The starting design is a 94-residue minibinder that rests mainly its second and third helices against a (2Fe-2S)-binding protein from Paenibacillus.

Target sequence: MKEYFVAKETEVSEGGVVTVQAGKRVITVFKINDEFYAMNNTCPHKGASLCEGKIDKERKIVRCPWHLWDWSVETGELEAYTKKRLPVYTVKVIDGDILLYTK

Starting binder: QNKLLKIIDVLKEFKKPTEDNKEWIKNDIYSILDDIIDDDDETDEAVEKFMDVLYGYNSKKRDKHIEGKKYLYKKFGDEFKEVIEYIYKDYILQ

Modelled complex:
């Protein structure tokens, strides 16, 4: 497991978004209902940045800003086609630090 | 059994590698290799080499196609042979 520092918990408000470079990956981290979710930042449709997308807190999805594709932040699945998915990552808060884990 | 053969299913979903489907193909290949490789940096490199094989064949990036094949043969051996044979016979050369 590889560990990456994302941000201090106090620096991220509800509905807030932070990106982190993890190796070659750009990963976006969302705060939704006091929990943190992480997924690959690149929408595979045309390469839009999901950190610029609109969050629906009830459905726990991010909407791609270019063509309005809805991705689950929990599973990475595309809502319309559940066989399509983006990588998601484990996030933990330890001593006020938001930490991201990759394999 | 050869888990790389799932890549053939991905390629059948698309007629040929185009700029419009590039990110979809990349993401689908990633999902397959993520189940095979336990290191995310190694997974990302293998995905990049598959993309070099698919998109380097008919372009000015022919060196990337050749190097991608060498990498994938070294990494996967005979399992990759079945996939590359499909790619040449039924996908790139159609």
């Amino acid at each position: 497991m590889k560990e990456y520092f994302v941000a201090k918990e106090t620096e991220v408000s509800e509905g807030g978004v932070v990106t982190v470079q993890a190796g070659k990956r750009v990963i976006t981290v969302f705060k939704i209902n006091d929990e943190f979710y992480a997924m690959n930042n690149t929408c595979p449709h045309k390469g839009a940045s999901l950190c610029e997308g609109k969050i629906d807190k009830e459905r726990k999805i991010v909407r791609c800003p270019w063509h309005l594709w809805d991705w689950s932040v929990e599973t990475g699945e595309l809502e319309a086609y559940t066989k399509k998915r983006l990588p998601v990552y484990t996030v933990k808060v330890i001593d006020g630090d938001i930490l991201l884990y990759t394999k | 059994q050869n888990k790389l053969l799932k890549i053939i299913d991905v390629l059948k979903e698309f007629k040929k590698p185009t700029e419009d489907n590039k990110e979809w193909i990349k993401n689908d290949i990633y999902s397959i290799l993520d189940d095979i490789i336990d290191d995310d940096d190694e997974t990302d490199e293998a995905v990049e080499k598959f993309m070099d094989v698919l998109y380097g064949y008919n372009s000015k990036k022919r060196d990337k196609h050749i190097e991608g094949k060498k990498y994938l043969y070294k990494k996967f051996g005979d399992e990759f042979k079945e996939v590359i044979e499909y790619i040449y016979k039924d996908y790139i050369l159609q």

Helix 2 lies across the target loops bearing Pro44 and Lys84, while acidic helix 3 faces target Lys2, Lys24, Arg25 and Lys103. All structures and binding outcomes here come from computation, not experiment. Mutations are always in the binder, and each mutant derives from the running best.

The first mutant changes asparagine 27 to lysine and aspartate 40 to glutamine. Asn27 touches target Pro44 and Arg85; Asp40 pairs with target Arg25 and hydrogen-bonds to the Lys103 backbone. The predicted interface is far worse than the starting one. No reliable pose emerges, so the cause is unclear.

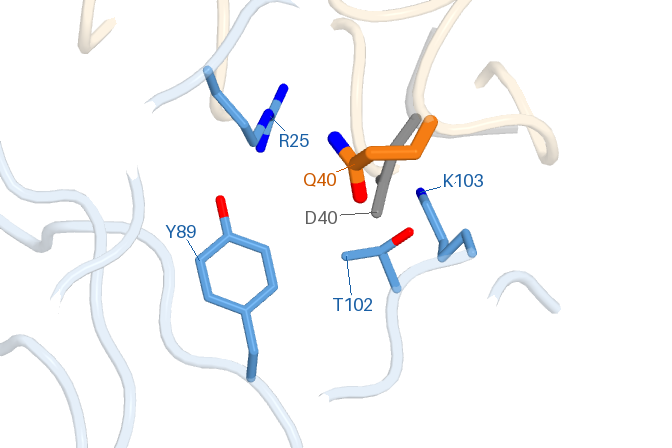
Aspartate 40 to glutamine near target Arg25 and Lys103, with the old side chain gray, the new one orange and target residues blue. Each close-up shows one of several predicted models, with close polar atoms joined by dashes; the description keeps to bonds found in a majority of the models.

Next come glutamate 13 to glycine, aspartate 38 to serine and aspartate 40 to glutamate. Glu13 pairs with target Lys84, and Asp38 grazes target Lys103. The set is predicted to be a heavy loser. Its placement is uncertain, hinting that charge alone may not suffice at position 40.

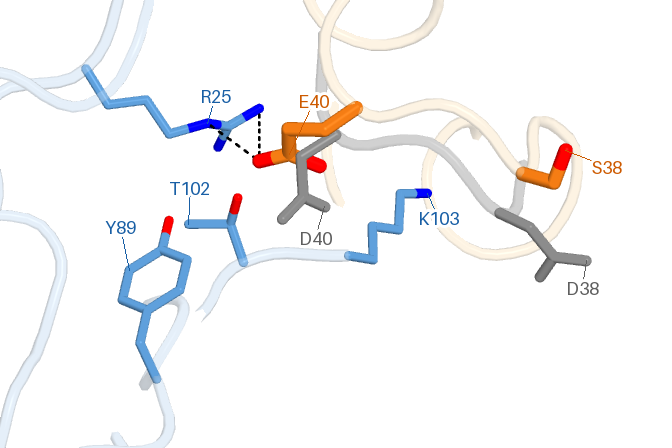
Aspartate 40 to glutamate and aspartate 38 to serine, near target Arg25 and Lys103.

Tryptophan 24 to tyrosine and tyrosine 30 to leucine alter helix 2. Trp24 lies against target Pro44, His45, Trp69, Trp71 and Lys84, and Tyr30 against target Arg25 and Pro87. Estimated affinity is close to that of the running best, which stands. Tyr24 keeps His45 and Trp69, and Leu30 keeps Pro87, suggesting that neither original side chain is essential.

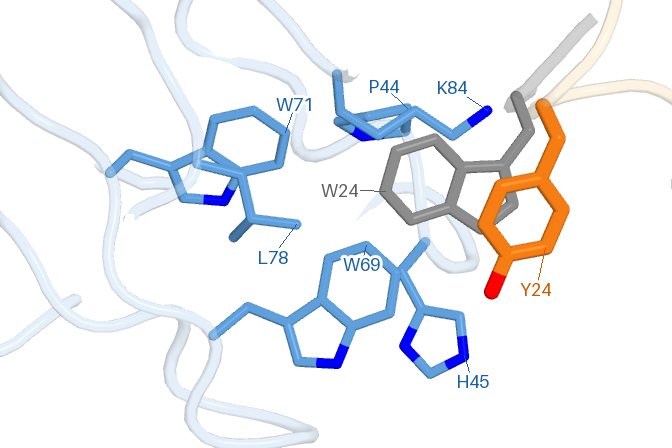
Tryptophan 24 to tyrosine, near target His45 and Trp69.

Glutamate 23 to aspartate shortens a residue touching target Pro44, while aspartate 40 to tyrosine replaces a partner of target Arg25. Introducing both is expected to lower binding sharply. No dependable pose results; a ring may fit poorly into Asp40's polar network.

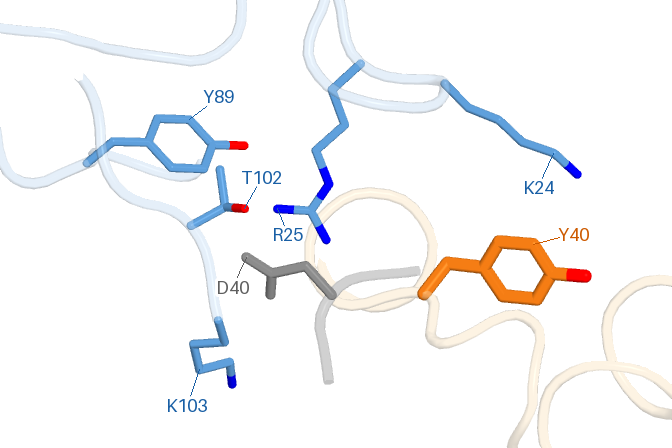
Aspartate 40 to tyrosine, overlaid on the earlier pose near target Arg25 and Lys103.

Tryptophan 24 to glutamate and tyrosine 30 to methionine remove the rings beside target Trp69 and Pro87. This mutant looks like a better binder in the model and becomes the running best. Glu24 keeps the backbone hydrogen bond to target Pro44 and takes over Glu13's salt bridge with target Lys84, while Met30 covers Pro87. Either may supply the gain.

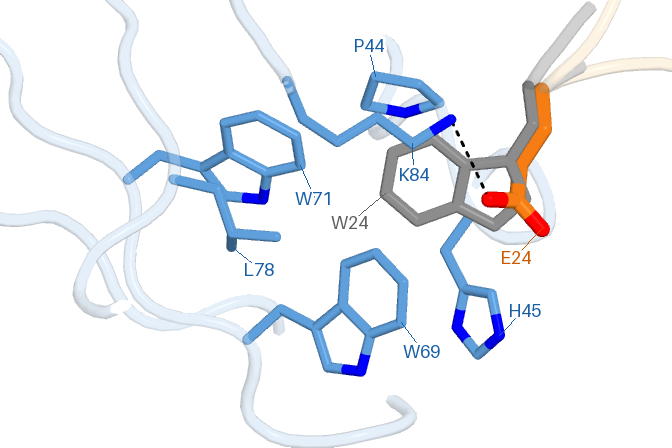
Tryptophan 24 to glutamate, near target Pro44, His45 and Lys84.

Aspartate 20 to asparagine, glutamate 24 to asparagine and aspartate 40 to valine replace the partners of target Lys46, Lys84 and Arg25, respectively. The computed interface is far worse. The binder cannot be placed reliably, plausibly because three acids facing a basic surface are gone.

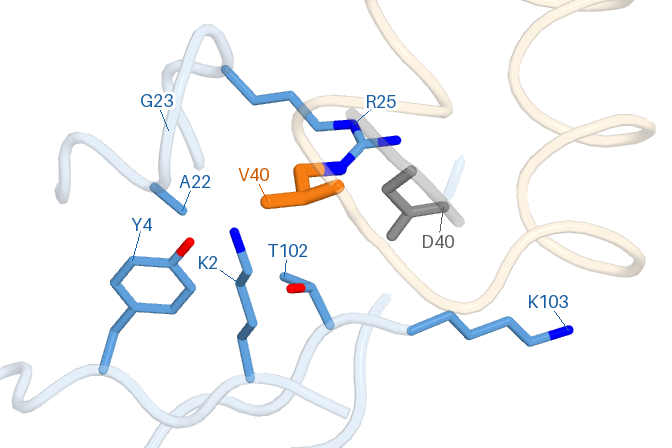
Aspartate 40 to valine, near target Lys2, Arg25 and Lys103.

Glutamate 24 to tyrosine and asparagine 27 to phenylalanine change residues that hydrogen-bond to the target backbone at Pro44 and Arg85. The pair is a predicted loser. Tyr24 touches target His45, and Phe27 spreads over target Pro44 and Lys84 through Leu86, but this packing apparently cannot replace both hydrogen bonds and Glu24's salt bridge.

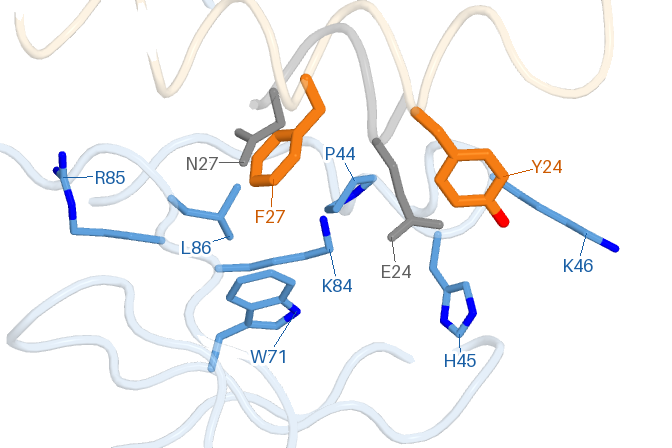
Asparagine 27 to phenylalanine and glutamate 24 to tyrosine, near target Pro44 and Arg85.

Glutamate 24 to glutamine neutralizes a partner of target Lys84, and methionine 30 to phenylalanine enlarges the residue on target Pro87. Affinity is estimated to fall. Phe30 adds contact with target Arg25, but Gln24 loses its salt bridge and backbone bond, and Asn27 its hydrogen bond, which may outweigh the gains.

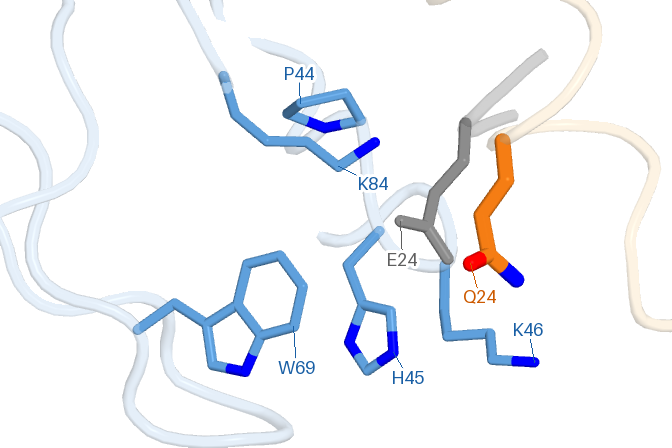
Glutamate 24 to glutamine, near target His45 and Lys84.

Glutamate 23 to aspartate, methionine 30 to alanine and aspartate 40 to glycine trim residues touching the target's Lys46 loop, Pro87 and Arg25, respectively. Together they are expected to weaken binding greatly. No convincing pose remains, as with every earlier replacement of Asp40.

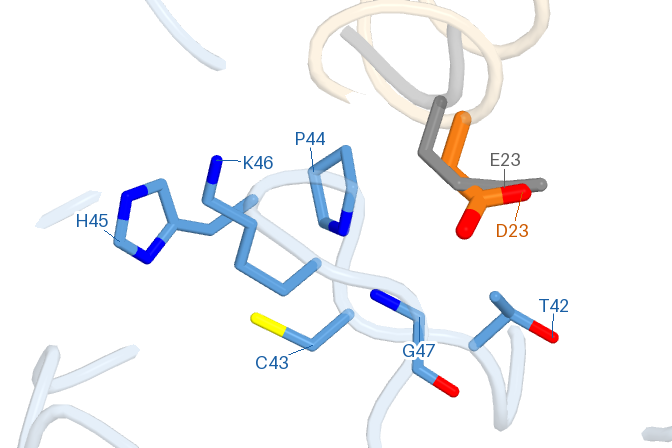
Glutamate 23 to aspartate, near target Lys46 and Gly47.

Glutamate 24 to methionine replaces an acid paired with target Lys84, and serine 31 to valine alters a residue just brushing target Arg85. The mutant looks like a better binder in the model and is carried forward. Met24 keeps the backbone bond and nestles against target Pro44, Trp69 and Lys84, while Val31 rests on Arg85. Added nonpolar contact probably helps, as may Glu13's restored salt bridge.

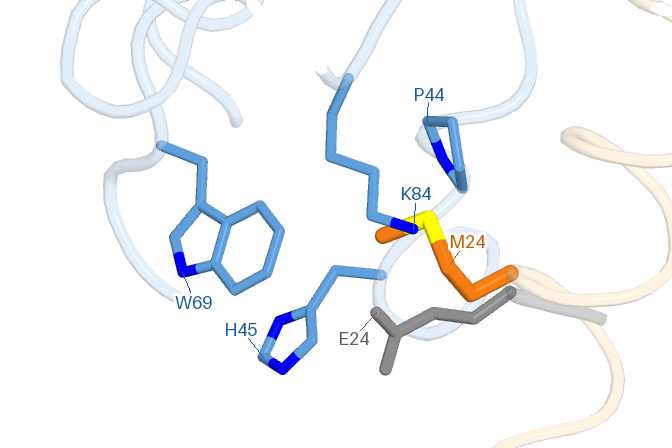
Glutamate 24 to methionine, near target Pro44, Trp69 and Lys84.

Methionine 30 to glutamate, threonine 43 to tyrosine and leucine 93 to proline follow. Met30 covers target Arg25 and Pro87, Thr43 grazes that arginine, and Leu93 has no lasting contact. The predicted interface is worse. Glu30 hydrogen-bonds to target Asn40 and Tyr43 leans on Arg25, but Met30's packing and Asp40's packing against Arg25 disappear, perhaps a poor trade.

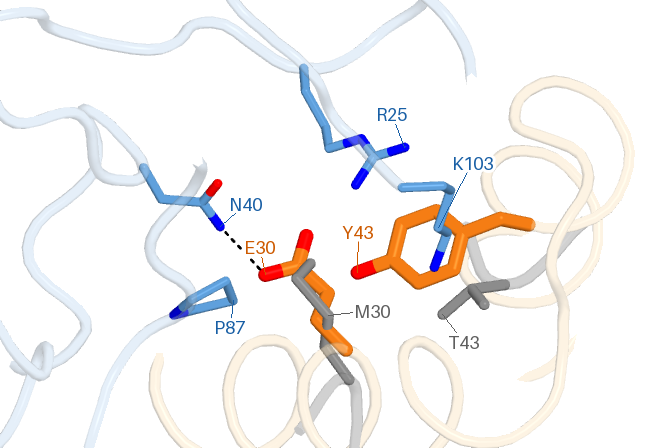
Methionine 30 to glutamate and threonine 43 to tyrosine, near target Arg25, Asn40 and Pro87.

Another mutant combines glutamate 23 to phenylalanine, glutamate 48 to aspartate and tyrosine 57 to lysine. Glu23 touches target Pro44, Glu48 pairs with target Lys24, and Tyr57 has no regular partner. This predicted winner becomes the running best. Phe23 spans target Thr42, Pro44, Lys46 and Gly47, the likeliest source of the gain, since Asp48 simply keeps the salt bridge and Lys57 stays unengaged.

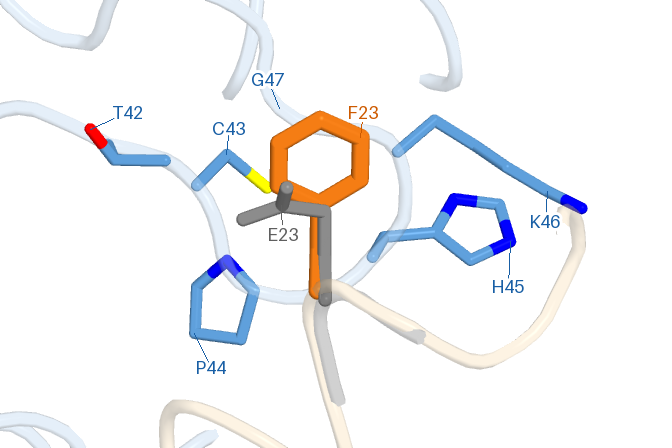
Glutamate 23 to phenylalanine, near target Thr42 through Gly47.

Aspartate 35 to glutamate, isoleucine 37 to valine and aspartate 63 to serine involve just one existing contact, from Ile37's backbone to target Lys103. Estimated affinity is about unchanged, and the running best stands. Val37 keeps that bond, and Glu35 reaches target Arg85, a salt bridge that seems to add little.

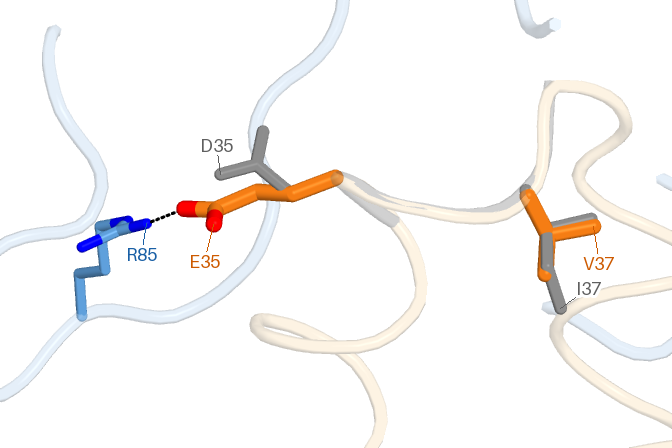
Isoleucine 37 to valine and aspartate 35 to glutamate, shown with target Arg85.

Methionine 30 to phenylalanine changes the residue on target Arg25 and Pro87, while aspartate 41 to asparagine neutralizes one skimming target Lys2, Gly23 and Lys24. Introducing them is predicted to lower binding steeply. Phe30 trades Arg25 for target Asn40, Asn41 disengages, and Asn27 leaves target Leu86. These modest shifts do not readily explain so large a drop.

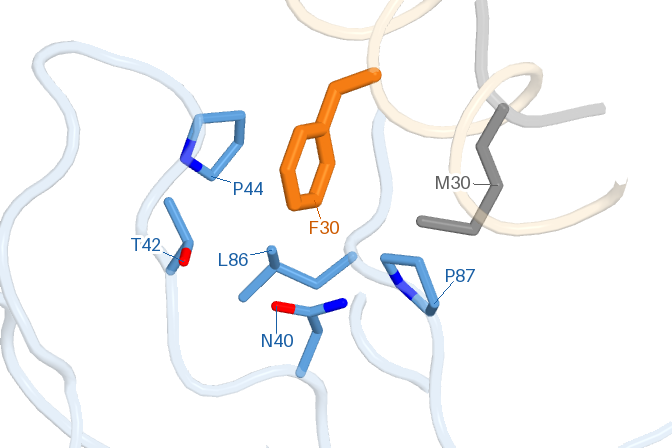
Methionine 30 to phenylalanine near target Asn40 and Pro87, with the old binder overlaid on the new pose.

Glutamate 13 to proline, methionine 24 to leucine and aspartate 41 to glutamate alter two partners of target Lys84 and a neighbor of target Lys2. The modelled mutant looks like a worse binder. Glu41 meets Lys2, but Pro13 loses the salt bridge and Leu24 exchanges target Trp69 for His45. Proline may also disturb helix 1.

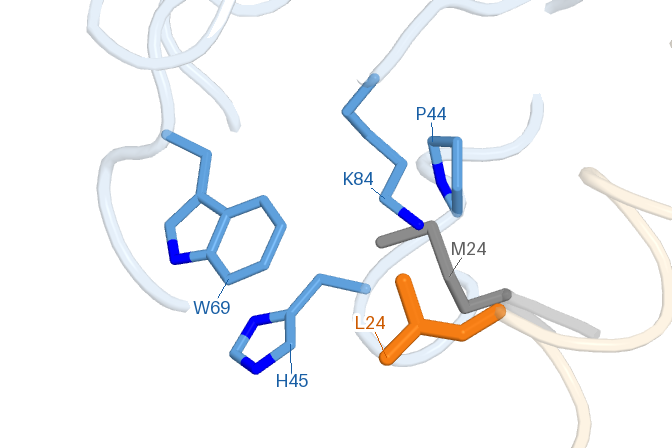
Methionine 24 to leucine, near target His45 and Trp69.

In helix 3, threonine 43 to aspartate accompanies aspartate 44 to tryptophan. Thr43 scarcely reaches target Arg25, whereas Asp44 forms a salt bridge with it. The computed interface is far worse. Trp44 still lies on Arg25, but that bridge and Asp48's with target Lys24 vanish. Asp43 makes no steady contact, suggesting that the acid's placement matters.

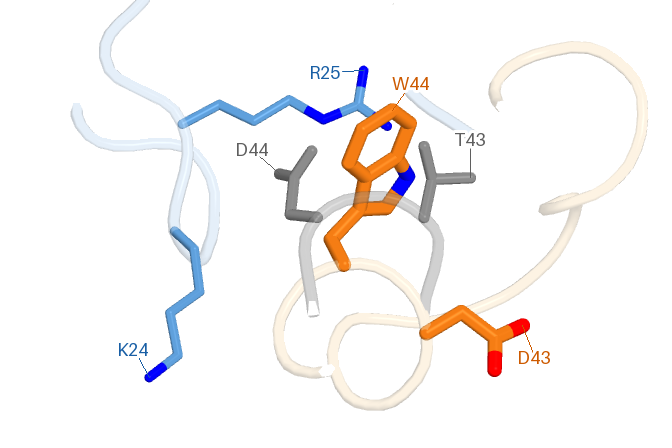
Aspartate 44 to tryptophan and threonine 43 to aspartate, near target Lys24 and Arg25.

Methionine 30 to glutamate and threonine 43 to tyrosine, both beside target Arg25, recur with Leu93 intact. The pair is a predicted loser. Glu30 again abandons target Pro87 for Asn40, and Tyr43 settles on Arg25 as Asp40's packing there fades. The earlier decline therefore probably did not require Pro93.

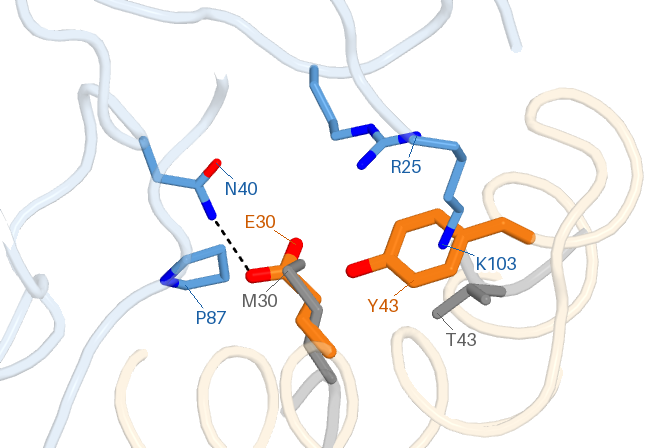
Methionine 30 to glutamate and threonine 43 to tyrosine, near target Arg25 and Asn40.

The best design overall carries Phe23, Met24, Met30, Val31, Asp48 and Lys57. It has a confidently modelled interface and is predicted to bind far better than the start.

Final binder: QNKLLKIIDVLKEFKKPTEDNKFMIKNDIMVILDDIIDDDDETDEAVDKFMDVLYGKNSKKRDKHIEGKKYLYKKFGDEFKEVIEYIYKDYILQ

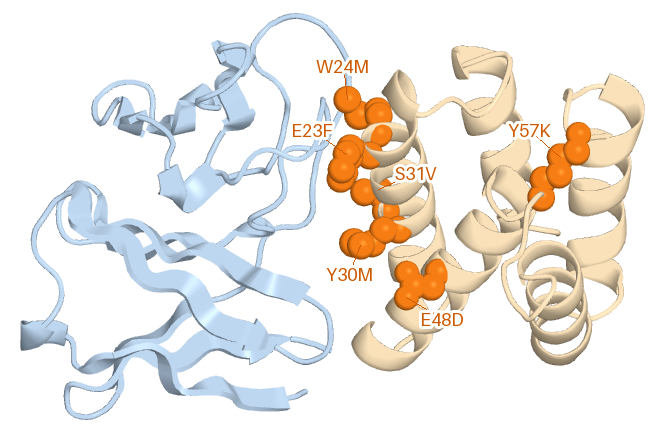
The final complex, with the target pale blue, the binder pale orange and side chains that differ from the start as orange spheres.

For this target, the predictions favor nonpolar packing along helix 2: phenylalanine at 23 over the target's Pro44 loop, flexible methionines at 24 and 30, and valine at 31, with Asn27 supplying a hydrogen bond. They also favor acids at binder positions 13, 20, 28, 34, 39, 40, 44 and 48, facing the target's lysines and Arg25. Asp40 and Asp44 appear most worth keeping, although no mutation is tested alone. The predictions disfavor mutants that replace either one, or that carry phenylalanine at 27 or 30, glutamate at 30 with tyrosine at 43, or proline at 13.